A small designed protein on a DUF306 domain from Chitinophaga: questions and answers

The target is a DUF306 domain-containing protein from Chitinophaga, and the binder is a minibinder of 85 residues. The structures are modelled, and each verdict on binding is a computed judgement of the predicted interface, not a measurement.

Target sequence: MISKITLGLVVLMACTSLKKIPDLGGHRWGLVQMQNEKPDSSPVYIQFDTTAHRFSGNAGCNKMSGNYSATGKALTFEEVISTRMACVDTKANERESQLLRLLNNHTYAYDINGATLQLKDSGKVILTFKSF
Starting binder sequence: EEPRRFSASGVAGVDLEVVVMPPPRAVEIRYRLDGREGVRFYVYPSDPPRFSPAKLERIARIIAAGARRQSAAYLDALRDAILAP

The starting design meets the target with a strand and a helix. On the strand and the loop leading into it, binder Arg40, Tyr42 and Tyr44 form backbone-to-backbone hydrogen bonds with target Arg84, Ser82 and Val80. Between them, binder Phe41 and Val43 rest against target Ile81. On the helix, binder Asp76 and Asp80 form salt bridges with target Arg54, Leu75 lies against Lys63 and Ser65, Arg79 reaches Asn67 and Glu79, and Leu83 covers Glu79. This design is the first reference; each step below is compared with the reference of the moment.

Q: The first step makes one substitution, Val43Leu, in the middle of the binder's strand. Val43 touches target Ile81. What does a longer side chain do here?
A: Predicted binding is stronger, and Leu43 joins the reference. It keeps Ile81 and adds contact with target Glu79. Leucine is larger than valine and equally nonpolar, so the likely gain is a broader contact surface.

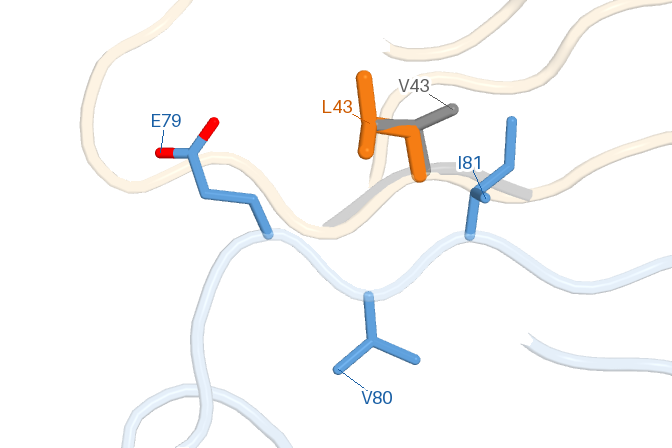
Close-up of Val43Leu with target Glu79, Val80 and Ile81; the old side chain is gray, the new one orange and the target blue. Here and below, any dashes link polar atoms that lie close in one sampled model; the text counts only contacts that most of the models share.

Q: Next comes Asp76Phe on the binder's helix. Asp76 holds a salt bridge with target Arg54 and a hydrogen bond to Ser65. Can an aromatic ring replace that charge?
A: Predicted binding is about the same, so the reference keeps Asp76. Phe76 lies against target Arg54, Ser65 and Gly66. The wider contact of the ring probably offsets the lost salt bridge.

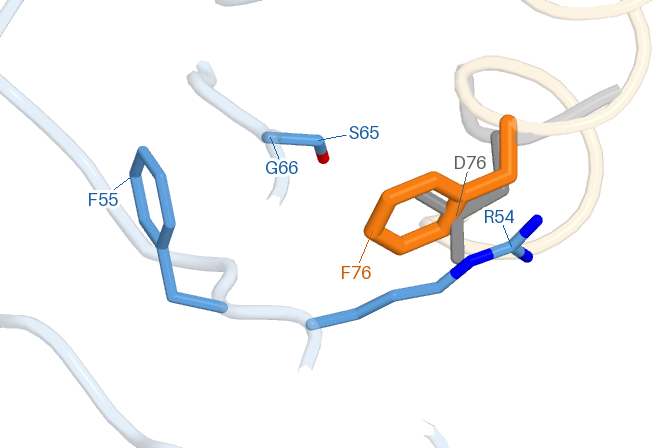
Close-up of Asp76Phe with target Arg54, Phe55, Ser65 and Gly66.

Q: This step pairs Tyr44Pro, at the end of the strand, with Pro45Arg in the loop beyond. Tyr44 shares a backbone hydrogen bond with target Val80 and covers Val80 and Asn104; Pro45 only grazes Glu79 and Asn105. What follows?
A: Predicted binding is much weaker, and neither change is kept. Arg45 gains a salt bridge with target Glu78, but Pro44 loses the hydrogen bond and most of its contact. Proline's backbone has less capacity for hydrogen bonding, which may explain the loss, though the two changes were not tested apart.

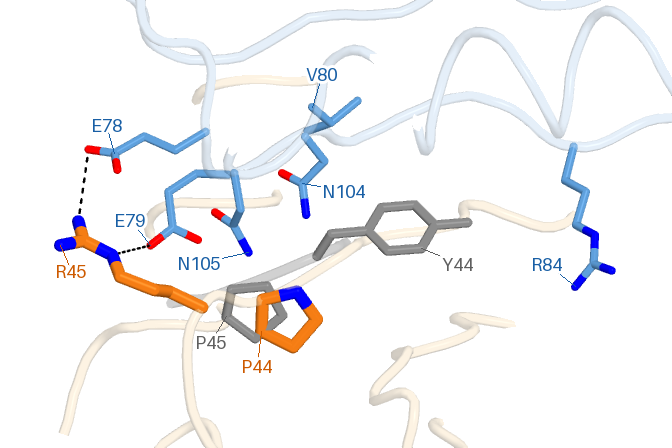
Close-up of Tyr44Pro and Pro45Arg with target Glu78, Glu79, Val80, Arg84, Asn104 and Asn105.

Q: Arg40Gln is the only substitution in this step. Arg40 sits in the loop before the strand, joined to target Arg84 through the backbones of both. Does the side chain matter?
A: Much weaker predicted binding is the result, and Arg40 stays. The model no longer settles on a reliable placement for the binder, so no new contacts can be read. The old contacts do not explain so large a loss.

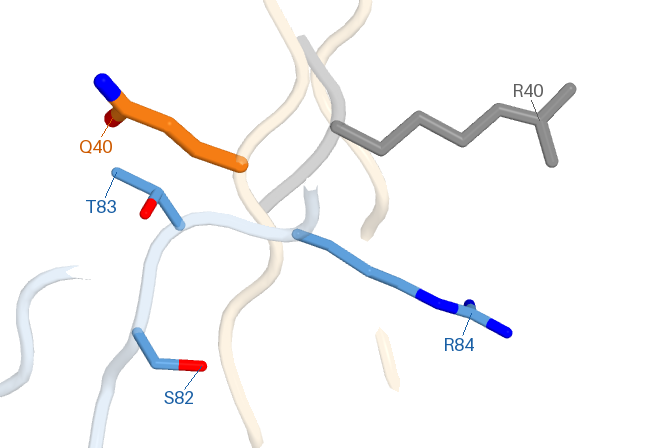
Close-up of Arg40Gln with target Ser82, Thr83 and Arg84.

Q: Two helix substitutions come together, Asp76Glu and Arg79Asp. Asp76 pairs with target Arg54; Arg79 hydrogen-bonds to Asn67 and lies along Gly66, Glu79 and Ile81. How does the helix fare?
A: Predicted binding is much weaker, with no dependable placement, and the reference is unchanged. Asp76Glu preserves the charge, whereas Arg79Asp reverses it close to target Glu79, so repulsion there is a plausible cause. The pair was not separated.

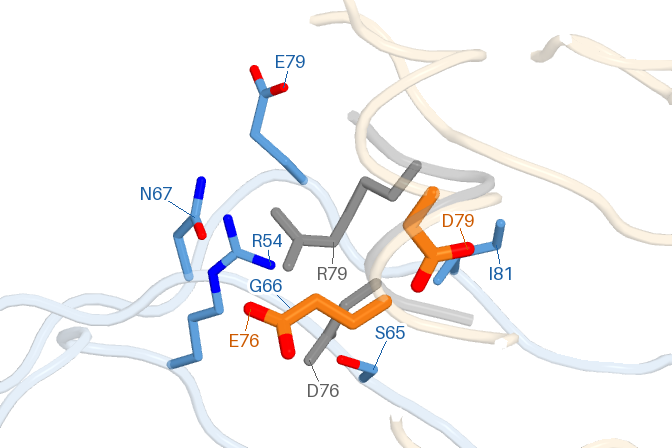
Close-up of Asp76Glu and Arg79Asp, laid onto the earlier design's pose, with target Arg54, Ser65, Gly66, Asn67, Glu79 and Ile81.

Q: This step combines Pro23Asn, Arg25Tyr and Leu43Val. The first two positions lie in a loop without lasting target contact; Leu43 touches target Glu79 and Ile81. Which way does binding go?
A: Predicted binding is weaker, and all three are dropped. Val43 keeps Ile81 but loses Glu79, and binder Arg79 also loses its contact with Glu79. The shorter side chain may be to blame, but the loop changes could contribute.

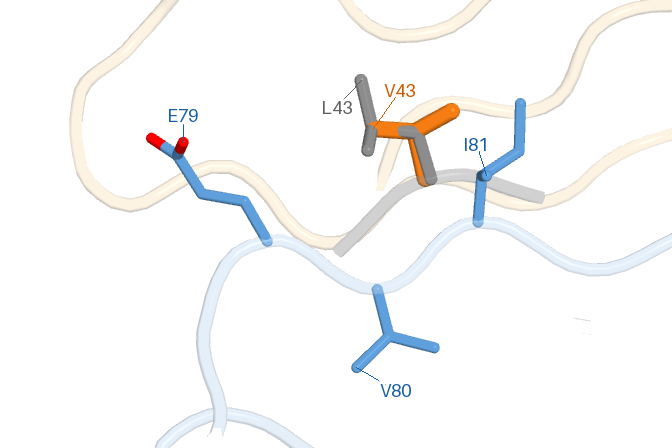
Close-up of Leu43Val with target Glu79, Val80 and Ile81.

Q: Here Arg79Met and Asp80Ser are made together on the helix. Arg79 hydrogen-bonds to target Asn67, and Asp80 forms a salt bridge with Arg54. Can the helix do without both charges?
A: It appears not: predicted binding is much weaker, the placement becomes unreliable, and both original residues remain. Neither methionine nor serine carries a charge, so lost polar and ionic contacts are the likely reason, in shares that cannot be divided.

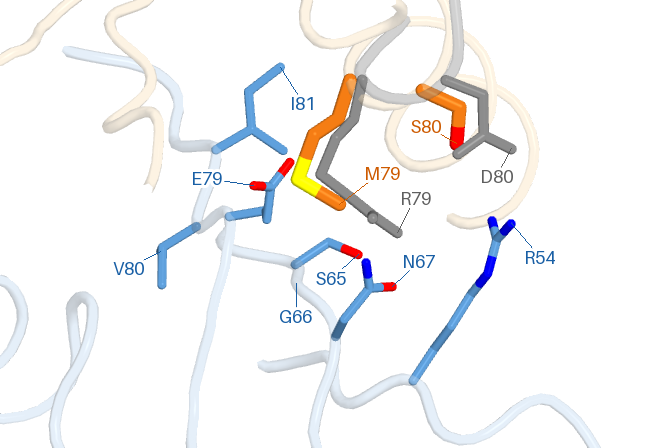
Close-up of Arg79Met and Asp80Ser, laid onto the earlier design's pose, with target Arg54, Ser65, Gly66, Asn67, Glu79, Val80 and Ile81.

Q: Val39Leu and Gln70Arg change two binder loops. Val39 sits against target Thr83 and Met85, while the backbone of Gln70 hydrogen-bonds to Lys63. Is there anything to gain?
A: Predicted binding is essentially unchanged, so the reference stands. Leu39 meets the same two target residues. Arg70 loses the hydrogen bond and merely brushes Lys63 and Thr83, perhaps because two positive side chains do not attract.

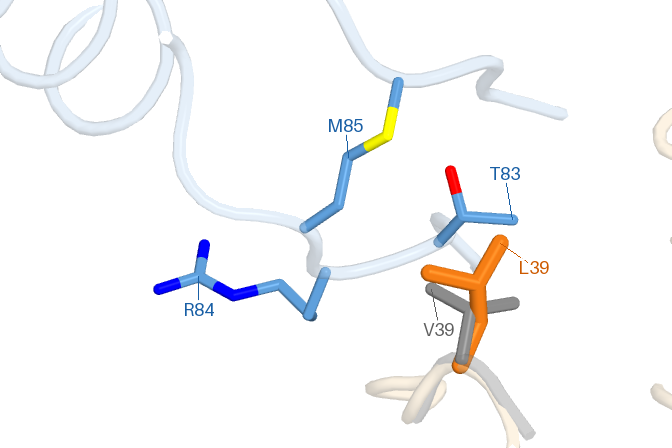
Close-up of Val39Leu with target Thr83, Arg84 and Met85.

Q: Three substitutions arrive at once: Val39Met, Leu43Lys and Asp80Thr. In the reference, these positions touch target Thr83 and Met85, Glu79 and Ile81, and Arg54 respectively. Does the binder stay where it was?
A: No. It moves to a different pose, and predicted binding is weaker; none of the three is kept. Met39 now lies against target Asn58 and Cys61, Lys43 against Phe132, and Thr80 has no lasting contact. Placing a charged lysine where leucine met Ile81 may have disfavored the old pose, but the step cannot isolate it.

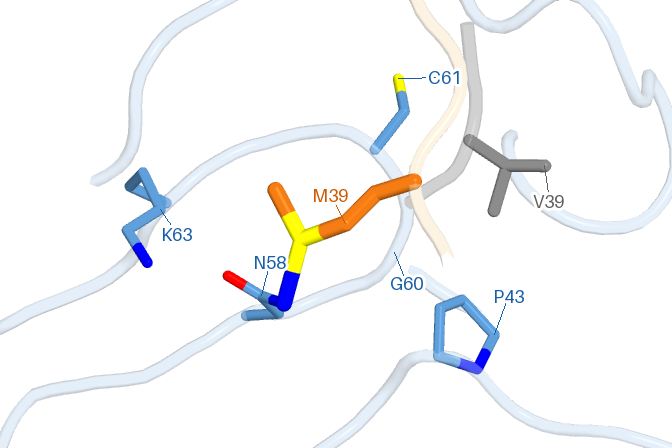
Close-up of Val39Met, with the old binder laid onto the new pose, and target Pro43, Asn58, Gly60, Cys61 and Lys63.

Q: Now Tyr42Leu, Asp76Gln and Leu83Tyr are combined. Tyr42 shares a backbone hydrogen bond with target Ser82 and covers Arg84, Asp76 pairs with Arg54, and Leu83 rests on Glu79. What is the outcome?
A: Predicted binding is much weaker, and the reference does not move. No trustworthy placement emerges, so there are no new contacts to compare. With three contact positions altered together, the cause stays open.

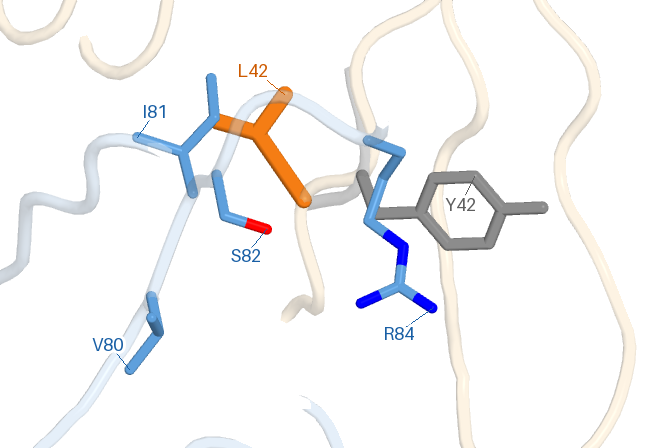
Close-up of Tyr42Leu, laid onto the earlier design's pose, with target Val80, Ile81, Ser82 and Arg84.

Q: Tyr42Thr is paired with Pro45His. Tyr42 has the strand contacts with target Ser82 and Arg84 just described, and Pro45 only grazes Glu79 and Asn105. How does this pair do?
A: Predicted binding is stronger, and both changes enter the reference. Thr42 keeps the hydrogen bond with Ser82 and the contact with Arg84; His45 still only skims the target, now including Asn104. The contacts hardly change, so they do not account for the gain.

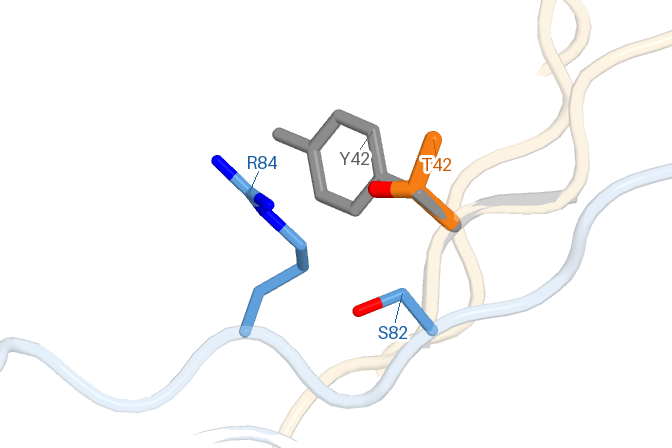
Close-up of Tyr42Thr with target Ser82 and Arg84.

Q: Leu83Tyr is tried alone near the end of the helix, where Leu83 covers target Glu79. Is a larger, aromatic residue tolerated?
A: Predicted binding is much weaker, and Leu83 is retained. Tyr83 still touches Glu79, but binder Leu43 loses its own contact there. The bulkier ring may crowd this spot, though the contacts alone hardly explain so large a drop.

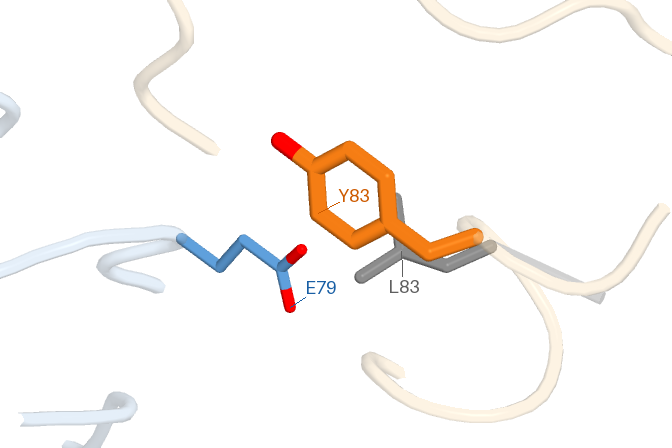
Close-up of Leu83Tyr with target Glu79.

Q: This step joins Arg40Asp with Ser46Lys. Arg40 has its backbone link to target Arg84, and Ser46, in the loop after the strand, only skims Glu79 and Asn105. What might the two new charges do?
A: Stronger predicted binding follows, and both are carried forward. Asp40 keeps the backbone hydrogen bond, while Lys46 forms a salt bridge with target Glu78 and lies against Glu78 and Glu79. Opposite charges make Lys46 a plausible contributor, but neither change was tested alone.

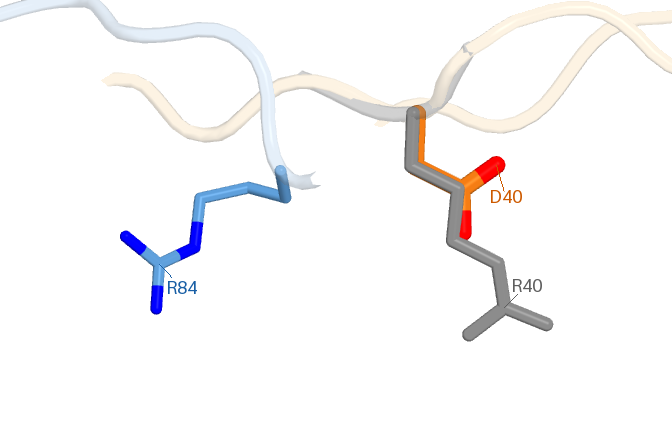
Close-up of Arg40Asp with target Arg84.

Q: Phe41Val, His45Pro and Asp76Phe are made together. Phe41 touches target Ile81, His45 has only marginal contact, and Asp76 again pairs with Arg54 and Ser65. Does the set help?
A: Yes, predicted binding is stronger, and all three join the reference. Val41 keeps Ile81, Pro45 just reaches Asn105, and Phe76 covers Arg54, Ser65 and Gly66. Binder Leu78 also gains Ile81. Added nonpolar contact on the helix may help, but the credit belongs to the set.

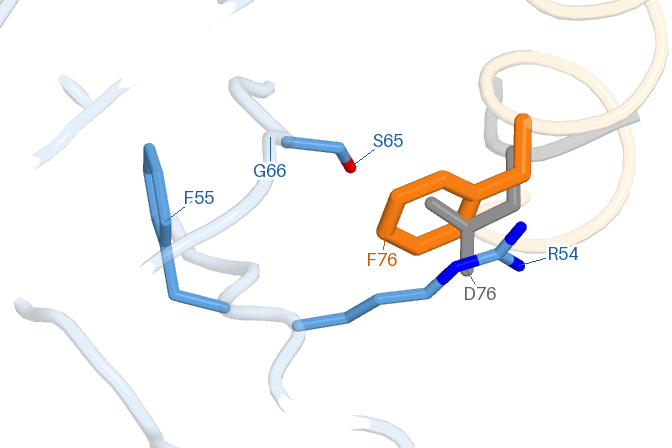
Close-up of Asp76Phe with target Arg54, Phe55, Ser65 and Gly66.

Q: Another triple brings Thr42Asp, Ala72Leu and Arg79His. Thr42 has its backbone bond with target Ser82, Ala72 sits at the edge near Ser56 and Ser65, and Arg79 hydrogen-bonds to Asn67 and to the backbone of Glu79. What happens?
A: Predicted binding is much weaker, and none is kept. The binder has no reliable placement. Histidine is shorter than arginine and mostly uncharged, so lost Arg79 contacts are one possible reason among three changes.

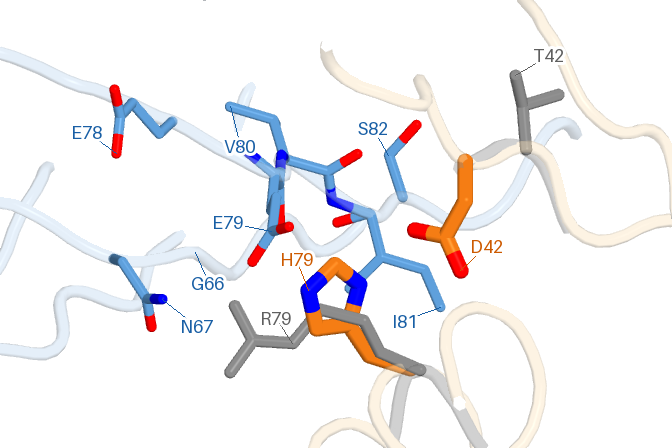
Close-up of Thr42Asp and Arg79His, laid onto the earlier design's pose, with target Gly66, Asn67, Glu78, Glu79, Val80, Ile81 and Ser82.

Q: Leu75Ser and Phe76Gly both trim the helix. Leu75 lies against target Lys63 and Ile81, and Phe76 against Arg54, Ser65 and Gly66. Can the interface spare these side chains?
A: Predicted binding is much weaker, the placement is lost, and the reference stays as it is. Both substitutions remove nonpolar bulk, the probable reason, although their separate effects are unknown.

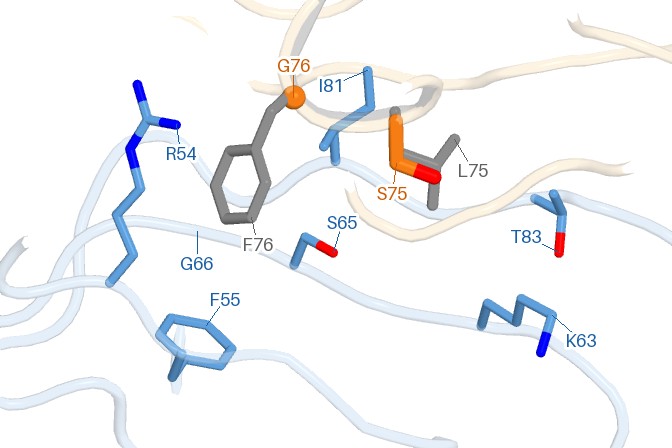
Close-up of Leu75Ser and Phe76Gly, laid onto the earlier design's pose, with target Arg54, Phe55, Lys63, Ser65, Gly66, Ile81 and Thr83.

The best design is therefore the reference carrying Phe41Val, His45Pro and Asp76Phe on top of the earlier gains. Against the start, its predicted binding is much stronger, and its modelled interface is confident.

Final binder sequence: EEPRRFSASGVAGVDLEVVVMPPPRAVEIRYRLDGREGVDVTLYPKDPPRFSPAKLERIARIIAAGARRQSAAYLFALRDAILAP

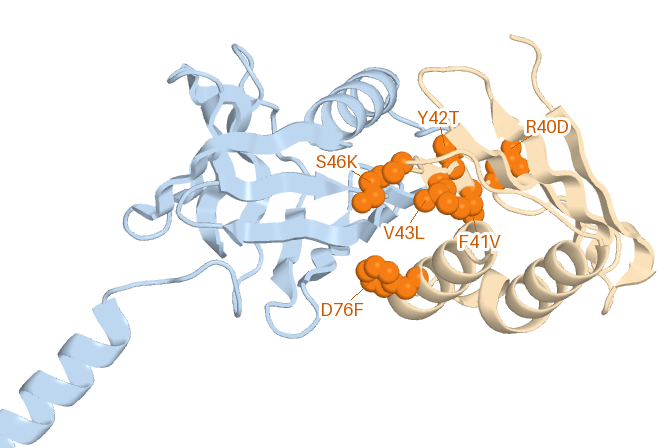
The whole final complex, target pale blue and binder pale orange, with the side chains that differ from the start as orange spheres.

What does this target want from a binder? The predictions favor a strand whose backbone pairs with target Val80, Ser82 and Arg84, with nonpolar side chains facing Ile81. Leucine at 43 has the clearest support, since it helped alone; valine at 41 and threonine at 42 came in with other changes. Tyr44 is best left in place, and proline there is a risk. Lysine at 46 suits the acidic patch of Glu78 and Glu79. Position 40 resists a simple rule: glutamine alone did badly, while aspartate arrived in a favorable pair.

On the helix, the predictions favor leucine at 75 and 83, and tyrosine at 83 is to be avoided. Position 76 accepts aspartate or phenylalanine about equally when swapped alone. Arg79 and Asp80 are worth keeping: every step that replaced either one lost ground, though always alongside other changes.